The target is a bacterial ester cyclase: MSTTRELHRAVYEAVPDRDFERLREIYHPDCSYTGGDGVEHRGVAAVLAVVETFTTAFPDLAIEIRHQHLPSQSVSIVEYVFAGTHRGDLEGIPPTGRRMEVVACSVVEVREGRIGWERDYYDTLALMEQLGVAGNRLDGNP

The starting antibody Fv, numbered sequentially along each chain: VH: QVQLQESGAELVRPGASVKLSCKASGYTFTDYKMNWVKQRPGQGLEWIGNIFPRSGITNYNQKFKDKATLTVDKSSNTAYIQLSSPTSEDSAVYYCTRMDGDDDYWGQGTTLTVSA VL: DIQLTQSPALMSASPGEKVTMTCSASSSIFFAYWYQQKPRSSPKPWIYLTSKLASGVPARFSGSGSGTSYSLTISSMEAEDAATYYCQQNGILGITFGGGTKLELK

Here is the predicted structure of the unmutated complex.
């Protein structure tokens, strides 16, 4: 039985490897996920779709865990960096060929030995700016 | 060059399951999501869902998750939509589409008619 | 679950007139996408990433907006521009179309 520490870290091993079977084991089937759009999505299928989208957009996706905090036996917080080269479609953004590197923070709660909910925080505008497609401040407007 | 060729028009009785196809050519099928869009006569566009051909992972509009099943056959570069228990509300044109943003590719549409 | 509301549902314009139609999102989005559809034809990509013209789209078309409010403008109406225009948003977990604006030649 994996600990909360081990279970949350296993996500970041499985994602770059596109290990969808492992991800189905890590997440509760009825989990909830909130990502860069700020909207809560239900079910492990949502998590798998997010992973597939990012690994398709960034085939060389790499993740580095910077810190892990364990405020309780069931809650884990991981600060990480994800990076890659934009070579595939990202939500209607055509491949730019640009490299991105984004700092993120994930909060999870484990129940029944699986992730029950996850809130994934990262600066979506920073991502879009690094890809050259979003409104930089006043001077970056395309 | 990129082409999405959909199966021909279908006429089915209510309740008779139906499976429509979309054959892709001119690109690497597994590198792009395939979307399905419904349009009833004289009405707007409704997104049904999409599928990632490499993994088979699907994402559905909640309205259609109990109606539609999206699959692929990677060996034939073909995407499918299966409609369960069709009713007259399912009579529509069904498009497959690769939505890249700048250069979308749309099939010609398959007309499904569910007889009264 | 993001809803897109297009306005007006139906409009007409004479050749040479400026045309503007709008798309309102129920919550903030990064980009709007626009499609043109003529009768008995599949939709065609028209504007992407809010303001960029798809291949072959005449320069008289433009798109703008941010947050929840987006628009498509034709600087000078031409007969060939009569069509239905749909706005769209594209998210990881869902795509939404607006209800359409039917533009007729007056």
């Amino acid at each position: 039985m994996s600990t909360t520490r081990e279970l949350h870290r296993a996500v970041y091993e499985a994602v770059p490897d596109r290990d969808f079977e492992r991800l189905r084991e890590i997440y509760h089937p009825d989990c909830s996920y909130t990502g860069g759009d700020g909207v809560e999505h239900r079910g492990v299928a949502a998590v798998l779709a997010v992973v597939e989208t990012f690994t398709t957009a960034f085939p060389d996706l790499a993740i580095e865990i910077r810190h892990q905090h364990l405020p309780s036996q069931s809650v884990s917080i991981v600060e990480y960096v994800f990076a890659g080269t934009h070579r595939g479609d990202l939500e209607g953004i055509p491949p730019t060929g640009r490299r991105m590197e984004v700092v993120a923070c994930s909060v999870v709660e484990v129940r029944e030995g699986r992730i029950g909910w996850e809130r994934d925080y990262y600066d979506t505008l920073a991502l879009m700016e690094q890809l050259g497609v979003a409104g930089n401040r006043l001077d970056g407007n395309p | 060059q990129v082409q999405l060729q959909e199966s021909g028009a279908e006429l089915v009785r209510p309740g008779a399951s139906v499976k429509l196809s979309c054959k892709a050519s001119g690109y690497t099928f597994t590198d792009y999501k395939m979307n399905w869009v419904k349009q009833r006569p004289g009405q707007g566009l409704e997104w049904i869902g999409n599928i990632f051909p490499r993994s088979g992972i699907t994402n559905y509009n909640q309205k259609f998750k109990d109606k539609a099943t999206l699959t692929v056959d990677k060996s034939s570069n073909t995407a499918y939509i299966q409609l369960s228990s069709p009713t007259s509300e399912d009579s529509a044109v069904y498009y497959c589409t690769r939505m890249d943003g700048d250069d979308d590719y749309w099939g010609q549409g398959t007309t499904l008619t569910v007889s009264a | 679950d993001i809803q897109l509301t297009q306005s007006p549902a139906l409009m007409s314009a004479s050749p040479g007139e400026k045309v503007t139609m709008t798309c309102s999102a129920s919550s903030s989005i990064f980009f709007a996408y626009w499609y043109q559809q003529k009768p008995r034809s599949s939709p065609k990509p028209w504007i992407y990433l809010t303001s960029k013209l798809a291949s072959g789209v005449p320069a008289r078309f433009s798109g703008s907006g941010s947050g929840t409010s987006y628009s498509l403008t034709i600087s000078s109406m031409e007969a060939e521009d009569a069509a239905t225009y749909y706005c769209q948003q594209n998210g990881i977990l869902g795509i939404t179309f607006g209800g359409g604006t039917k533009l007729e030649l007056k």

All structures and binding outcomes here were predicted, and none was measured.

## Trial 1

Leucines replaced heavy Ile57, which lay against target Phe20, Leu48 and Ala49, and light Ile92, which touched target Val50, Thr53, Phe54 and Glu91. Glutamate replaced light Tyr33, hydrogen-bonded to the target's Gly92 backbone, and methionine replaced light Leu49, beside target Ile93. Predicted affinity fell sharply. No reliable pose emerged, so the cause was unclear.

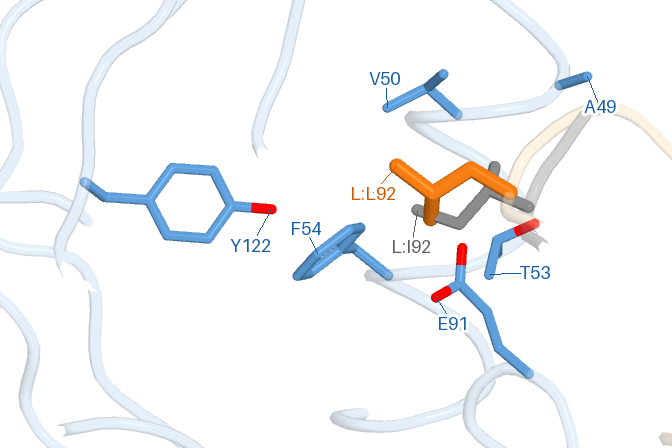
Leucine in place of light Ile92 near target Val50, Thr53 and Phe54, with the old side chain gray, the new orange and the target blue. Here and below, any dashes link polar atoms that lie close in one sampled model; the description keeps to bonds found in a majority of the models.

## Trial 2

From the unchanged parent, histidines replaced light Tyr33 and light Phe31, which contacted target Ile93 and Val133. Aspartate replaced heavy Gly101 and isoleucine light Gly91, which grazed target Gly92 and Glu91 respectively. The variant was predicted to bind far more weakly and could not be placed confidently. Lost hydrophobic packing or crowding may have contributed.

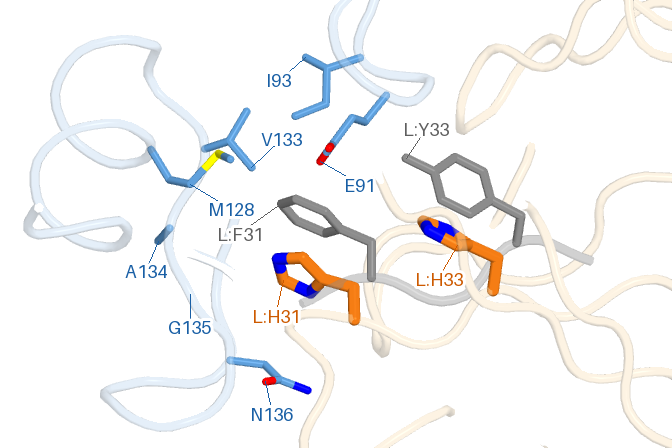
Histidines in place of light Phe31 and Tyr33, near target Ile93 and Val133.

## Trial 3

Leucines went in for light Phe31 and Gly91, arginine for heavy Lys33 (just reaching target Asp89), and glutamate for heavy Asp102 (against target Pro94). Predicted affinity fell. The arginine hydrogen-bonded to target Ala49 and Thr53, and light Leu91 reached target Asp37. However, light Leu31 lost target Val133 and the glutamate only brushed Pro94, which perhaps outweighed those gains.

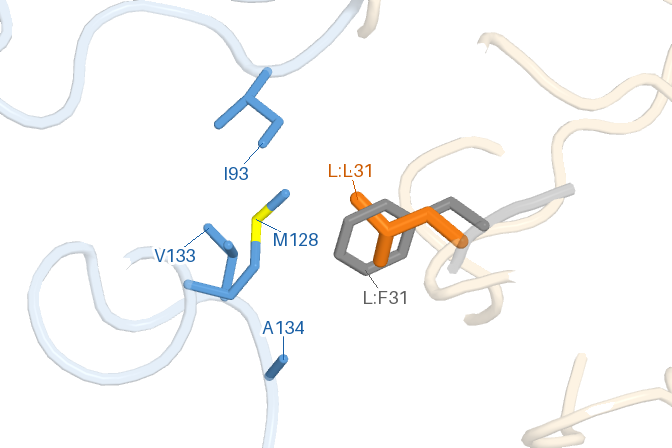
Leucine in place of light Phe31, near target Ile93 and Val133.

## Trial 4

Leucine replaced light Phe30, which rested on target Thr124 and Leu125, and threonine replaced light Gly91. Phenylalanine replaced heavy Met99, which skimmed target Asp89, and leucine replaced light Gly94, which had no steady contact.

Predicted affinity rose, making this the parent. Light Thr91 packed against target Asp37, light Leu30 and Phe31 both reached target Met128, and heavy Lys33 hydrogen-bonded to target Thr53. A snugger fit seemed likely, though no single substitution could be credited.

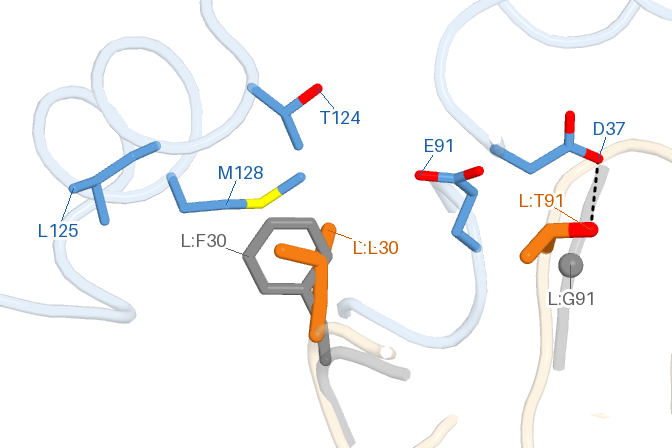
Leucine in place of light Phe30 and threonine in place of light Gly91, near target Asp37, Thr124 and Met128.

## Trial 5

Serine replaced light Leu93, which lay against target His41, Ala46 and Val50. Phenylalanine replaced light Ile92, lysine light Tyr33, and arginine heavy Asp102. A large drop in predicted affinity followed. The serine made only glancing contacts, the phenylalanine lost target Val50 and Thr53, the lysine held nothing steadily, and the arginine slipped from target Pro94. Uncovering the hydrophobic patch around Val50 was probably costly.

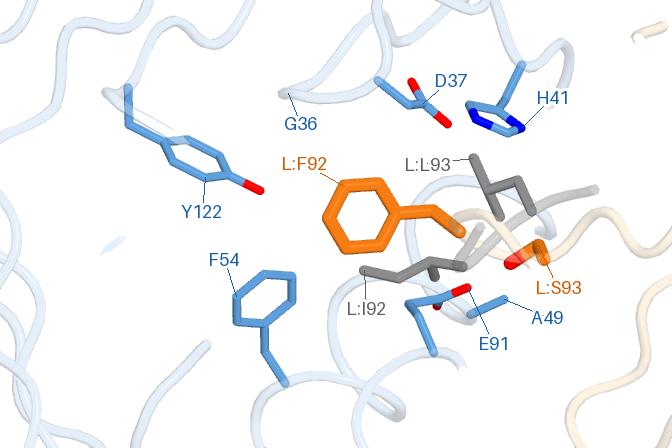
Phenylalanine in place of light Ile92 and serine in place of light Leu93, near target His41 and Phe54.

## Trial 6

Asparagine replaced light Leu30 (on target Thr124 and Met128), tyrosine light Thr91 (on target Asp37), and glutamine heavy Asn59 (grazing target Ala49). Binding was predicted to weaken. The tyrosine kept Asp37 and the glutamine packed on Ala49, but the polar asparagine left its largely nonpolar patch. That, and the heavy chain's lost contacts with target Thr53, may explain the decline.

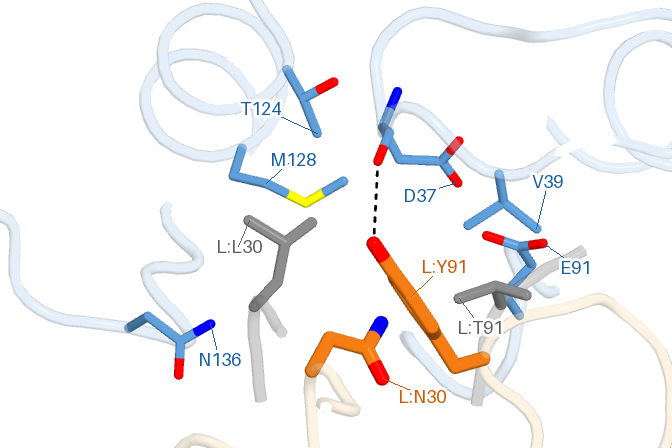
Tyrosine in place of light Thr91 and asparagine in place of light Leu30, near target Asp37 and Met128.

## Trial 7

Light Leu30 reverted to phenylalanine, glutamine replaced light Ile92, and histidine replaced light Leu49, which brushed target Gly92, Ile93, Pro94 and Val133. Predicted affinity fell steeply, with no dependable pose. Adding polar groups beside nonpolar surfaces was one possible cause.

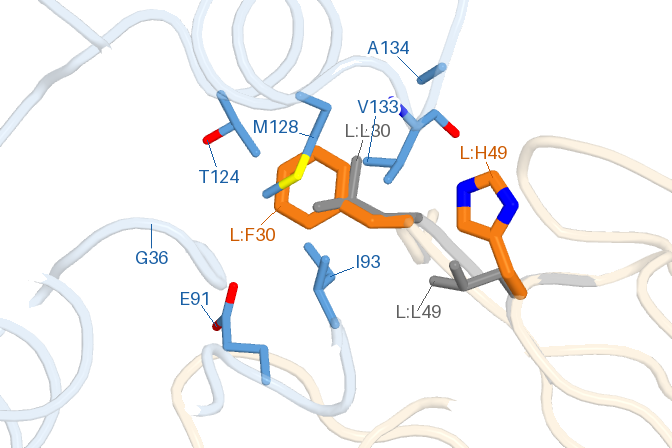
Phenylalanine in place of light Leu30 and histidine in place of light Leu49, overlaid on the parent's pose near target Ile93 and Met128.

## Trial 8

Tyrosine replaced heavy Ser55, a hydrogen-bond partner of target Glu52, and leucine replaced heavy Phe99. Aspartate replaced light Tyr33, which bonded to the target's Glu91 and Gly92 backbone. Much weaker binding was predicted, and the pose was uncertain. The aspartate may have been repelled by the acidic loop.

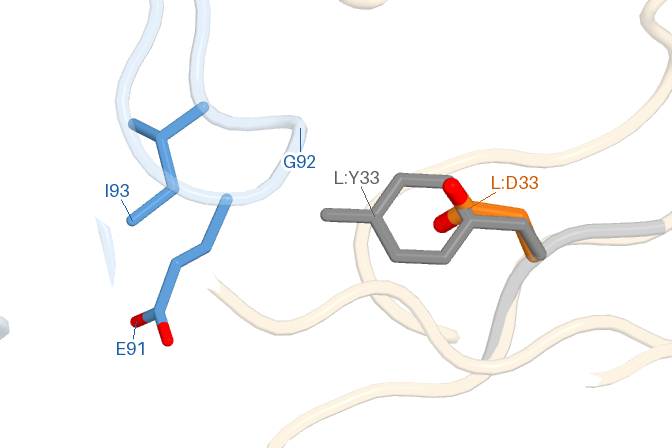
Aspartate in place of light Tyr33, overlaid on the parent's pose near target Glu91 and Gly92.

## Trial 9

This trial put serine in place of light Tyr33 and tyrosine in place of light Ile92. Predicted affinity dropped heavily. The serine found no steady partner. The new tyrosine hydrogen-bonded to target Tyr122 but gave up target Val50 and Thr53, suggesting that a ring fitted this site poorly.

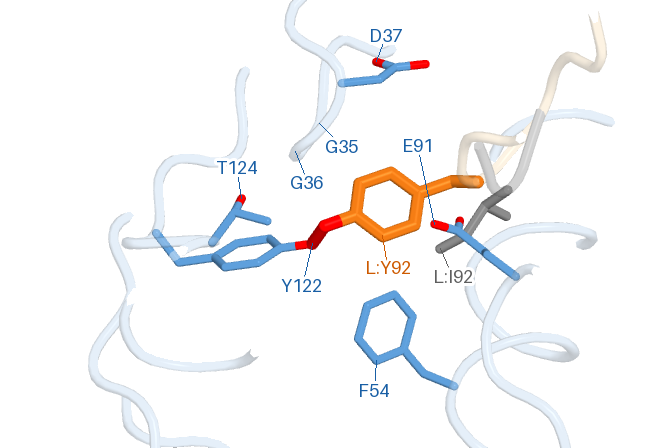
Tyrosine in place of light Ile92, near target Phe54 and Tyr122.

## Trial 10

Glutamine replaced light Ile92, and glycine replaced heavy Phe99, which only grazed target Asp89. The pair was predicted to bind more weakly. The glutamine kept a backbone hydrogen bond to target Glu91 but traded target Val50, Thr53 and Phe54 for Asp37. Lost hydrophobic packing was the likely reason, although the glycine may have loosened its loop.

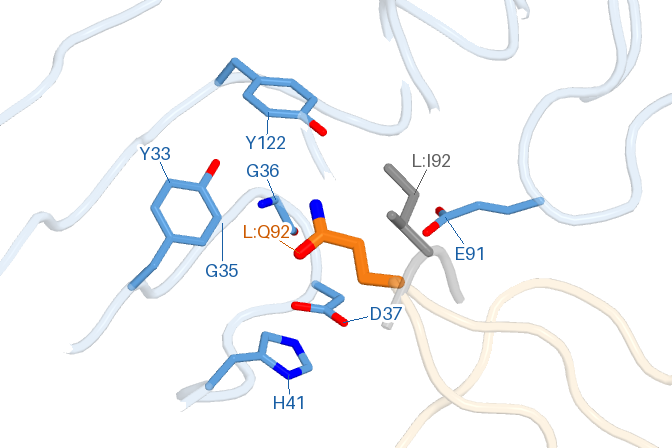
Glutamine in place of light Ile92, near target Asp37 and Glu91.

## Trial 11

Glutamate replaced heavy Arg54, which sat near the like-charged target Arg18, and glutamine replaced light Tyr33. Predicted affinity held about level, and the parent stayed. Neither new residue made a firm contact, while light Asn90 gained a hydrogen bond to the target's Glu91 backbone. The tyrosine was apparently dispensable here, though relieved repulsion could have masked a cost.

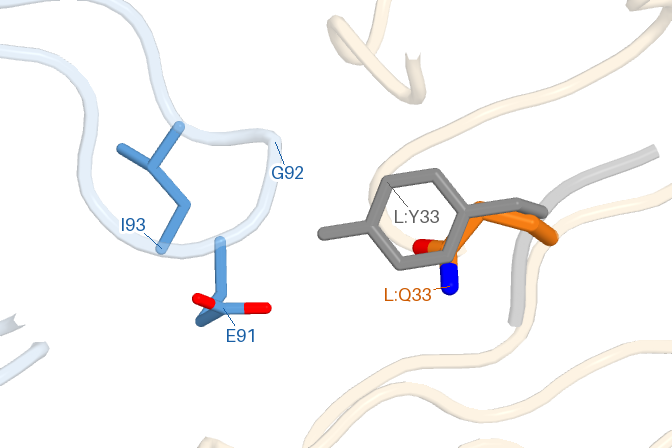
Glutamine in place of light Tyr33, near target Glu91 and Gly92.

## Trial 12

Four light-chain substitutions came together: valine for Leu30, arginine for Tyr33, threonine for Leu49 and leucine for Ile92, all on the target-facing surface. Predicted affinity fell a long way. Without a trustworthy pose, the loss could not be traced to any one of them.

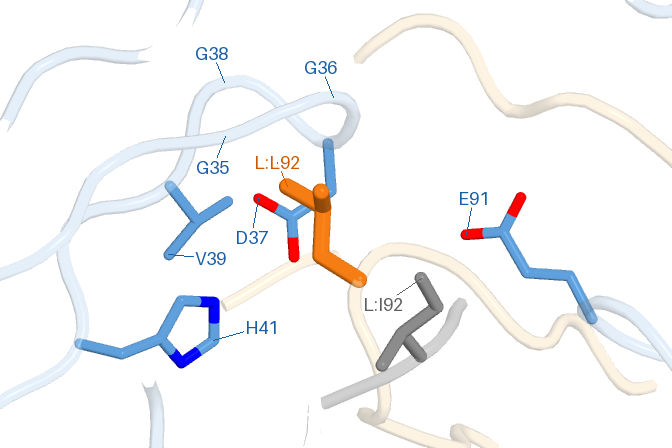
Leucine in place of light Ile92, overlaid on the parent's pose near target Asp37 and His41.

## Trial 13

Asparagine replaced heavy Asp100, which lay near the like-charged target Asp89. Tryptophan replaced heavy Asp102, on target Pro94, and arginine replaced light Ile92. The variant was predicted to bind more weakly. The asparagine and tryptophan both engaged Asp89, but the pose shifted and the arginine moved to target Asp37, Val39 and His41. Leaving the target helix around Thr53 probably cost more than was gained.

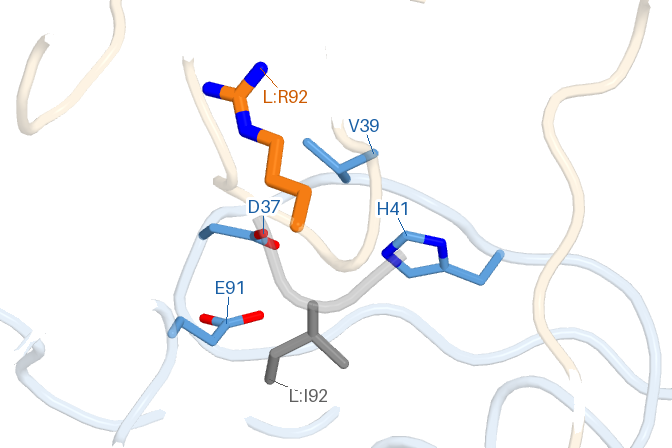
Arginine in place of light Ile92, near target Asp37, Val39 and His41, with the parent overlaid on the new pose.

## Trial 14

Tyrosine went in place of heavy Asp100, and valine in place of light Ile95, which had no steady contact. Tighter binding was predicted, and this became the parent.

The tyrosine packed against target Asp89 and Pro94, while the valine stayed uninvolved. Heavy Lys33 formed a salt bridge with target Glu91, and heavy Gly101 made a backbone hydrogen bond with target Gly92. Exchanging a repelling charge for a ring plausibly let the loops close up, though that substitution was not tested alone.

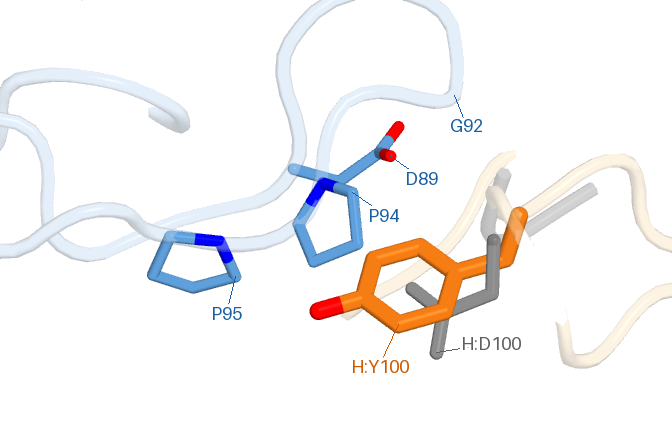
Tyrosine in place of heavy Asp100, near target Asp89 and Pro94.

## Trial 15

Glutamine replaced light Lys52 and arginine light Asn90, which brushed target Leu138 and Glu91 respectively. Predicted affinity was essentially unchanged, so neither was kept. The arginine hydrogen-bonded to the Glu91 backbone, perhaps offset by heavy Tyr100 losing target Asp89.

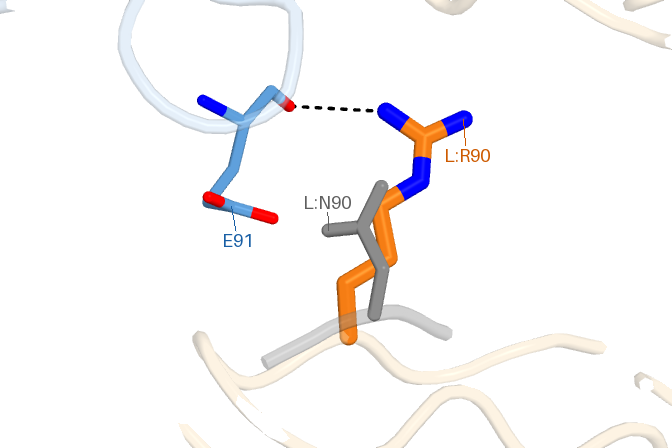
Arginine in place of light Asn90, beside target Glu91.

## Trial 16

Arginine replaced heavy Lys33 and leucine heavy Gly101, the partners of target Glu91 and Gly92. Histidine replaced light Thr91, now hydrogen-bonded to target Asp37, and phenylalanine replaced light Ile92. Predicted affinity plunged, and no pose was convincing. Four larger side chains may have overcrowded the interface.

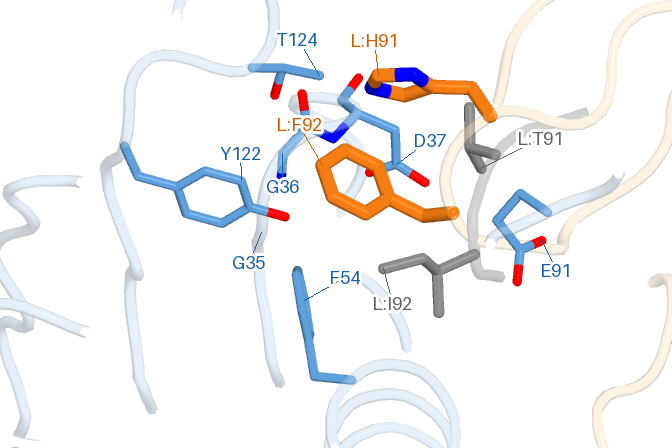
Phenylalanine in place of light Ile92 and histidine in place of light Thr91, overlaid on the parent's pose near target Asp37 and Phe54.

## Trial 17

Arginine again replaced light Asn90, this time with alanine for heavy Pro53 and asparagine for heavy Asp103, neither of which steadily touched the target. Predicted affinity rose, and all three were kept. The contacts did not explain why: the arginine only grazed target Glu91, and the other two touched nothing steadily. A less negative charge may have suited the acidic target surface.

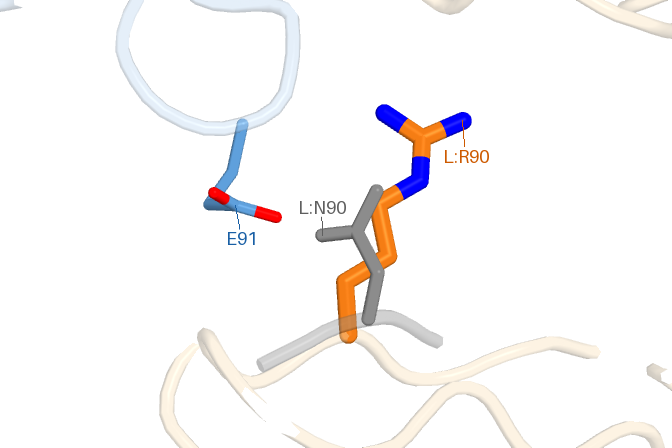
Arginine in place of light Asn90, near target Glu91.

## What the predictions favor

The best design combined the substitutions of trials 4, 14 and 17 and was predicted to bind far more tightly than the start: VH: QVQLQESGAELVRPGASVKLSCKASGYTFTDYKMNWVKQRPGQGLEWIGNIFARSGITNYNQKFKDKATLTVDKSSNTAYIQLSSPTSEDSAVYYCTRFYGDNDYWGQGTTLTVSA VL: DIQLTQSPALMSASPGEKVTMTCSASSSILFAYWYQQKPRSSPKPWIYLTSKLASGVPARFSGSGSGTSYSLTISSMEAEDAATYYCQQRTILLVTFGGGTKLELK

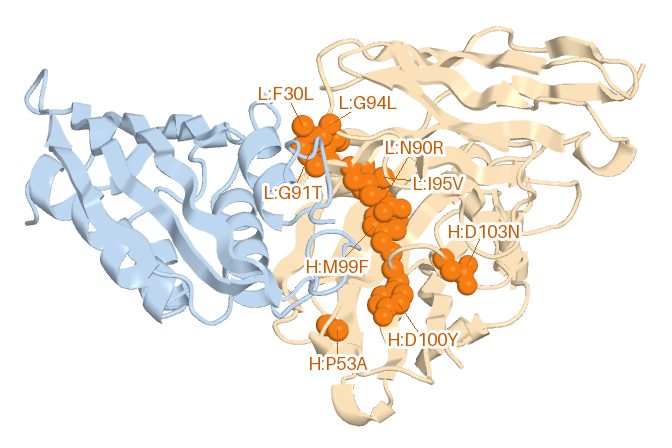
The final complex, with the target pale blue, the binder pale orange and side chains differing from the start as orange spheres.

The predictions favor hydrophobic cover for the target helix from Ala46 to Phe54, supplied by light Ile92 and Leu93 with heavy Phe52 and Ile57. Every variant replacing light Ile92 fared worse, although each carried other substitutions. Nonpolar light Leu30, Phe31 and Leu49 suit the patch from target Thr124 to Ala134.

At the target's acidic loop, they favor heavy Lys33 against Glu91, an unobstructed heavy Gly101 backbone against Gly92, and a neutral ring at heavy 100 against Pro94. Small hydroxyl side chains, light Thr91 and heavy Ser55, suit target Asp37 and Glu52. They argue against added acids near target Asp89 and Glu91, bulky or polar residues at light 92, and trading hydrophobic packing for new hydrogen bonds.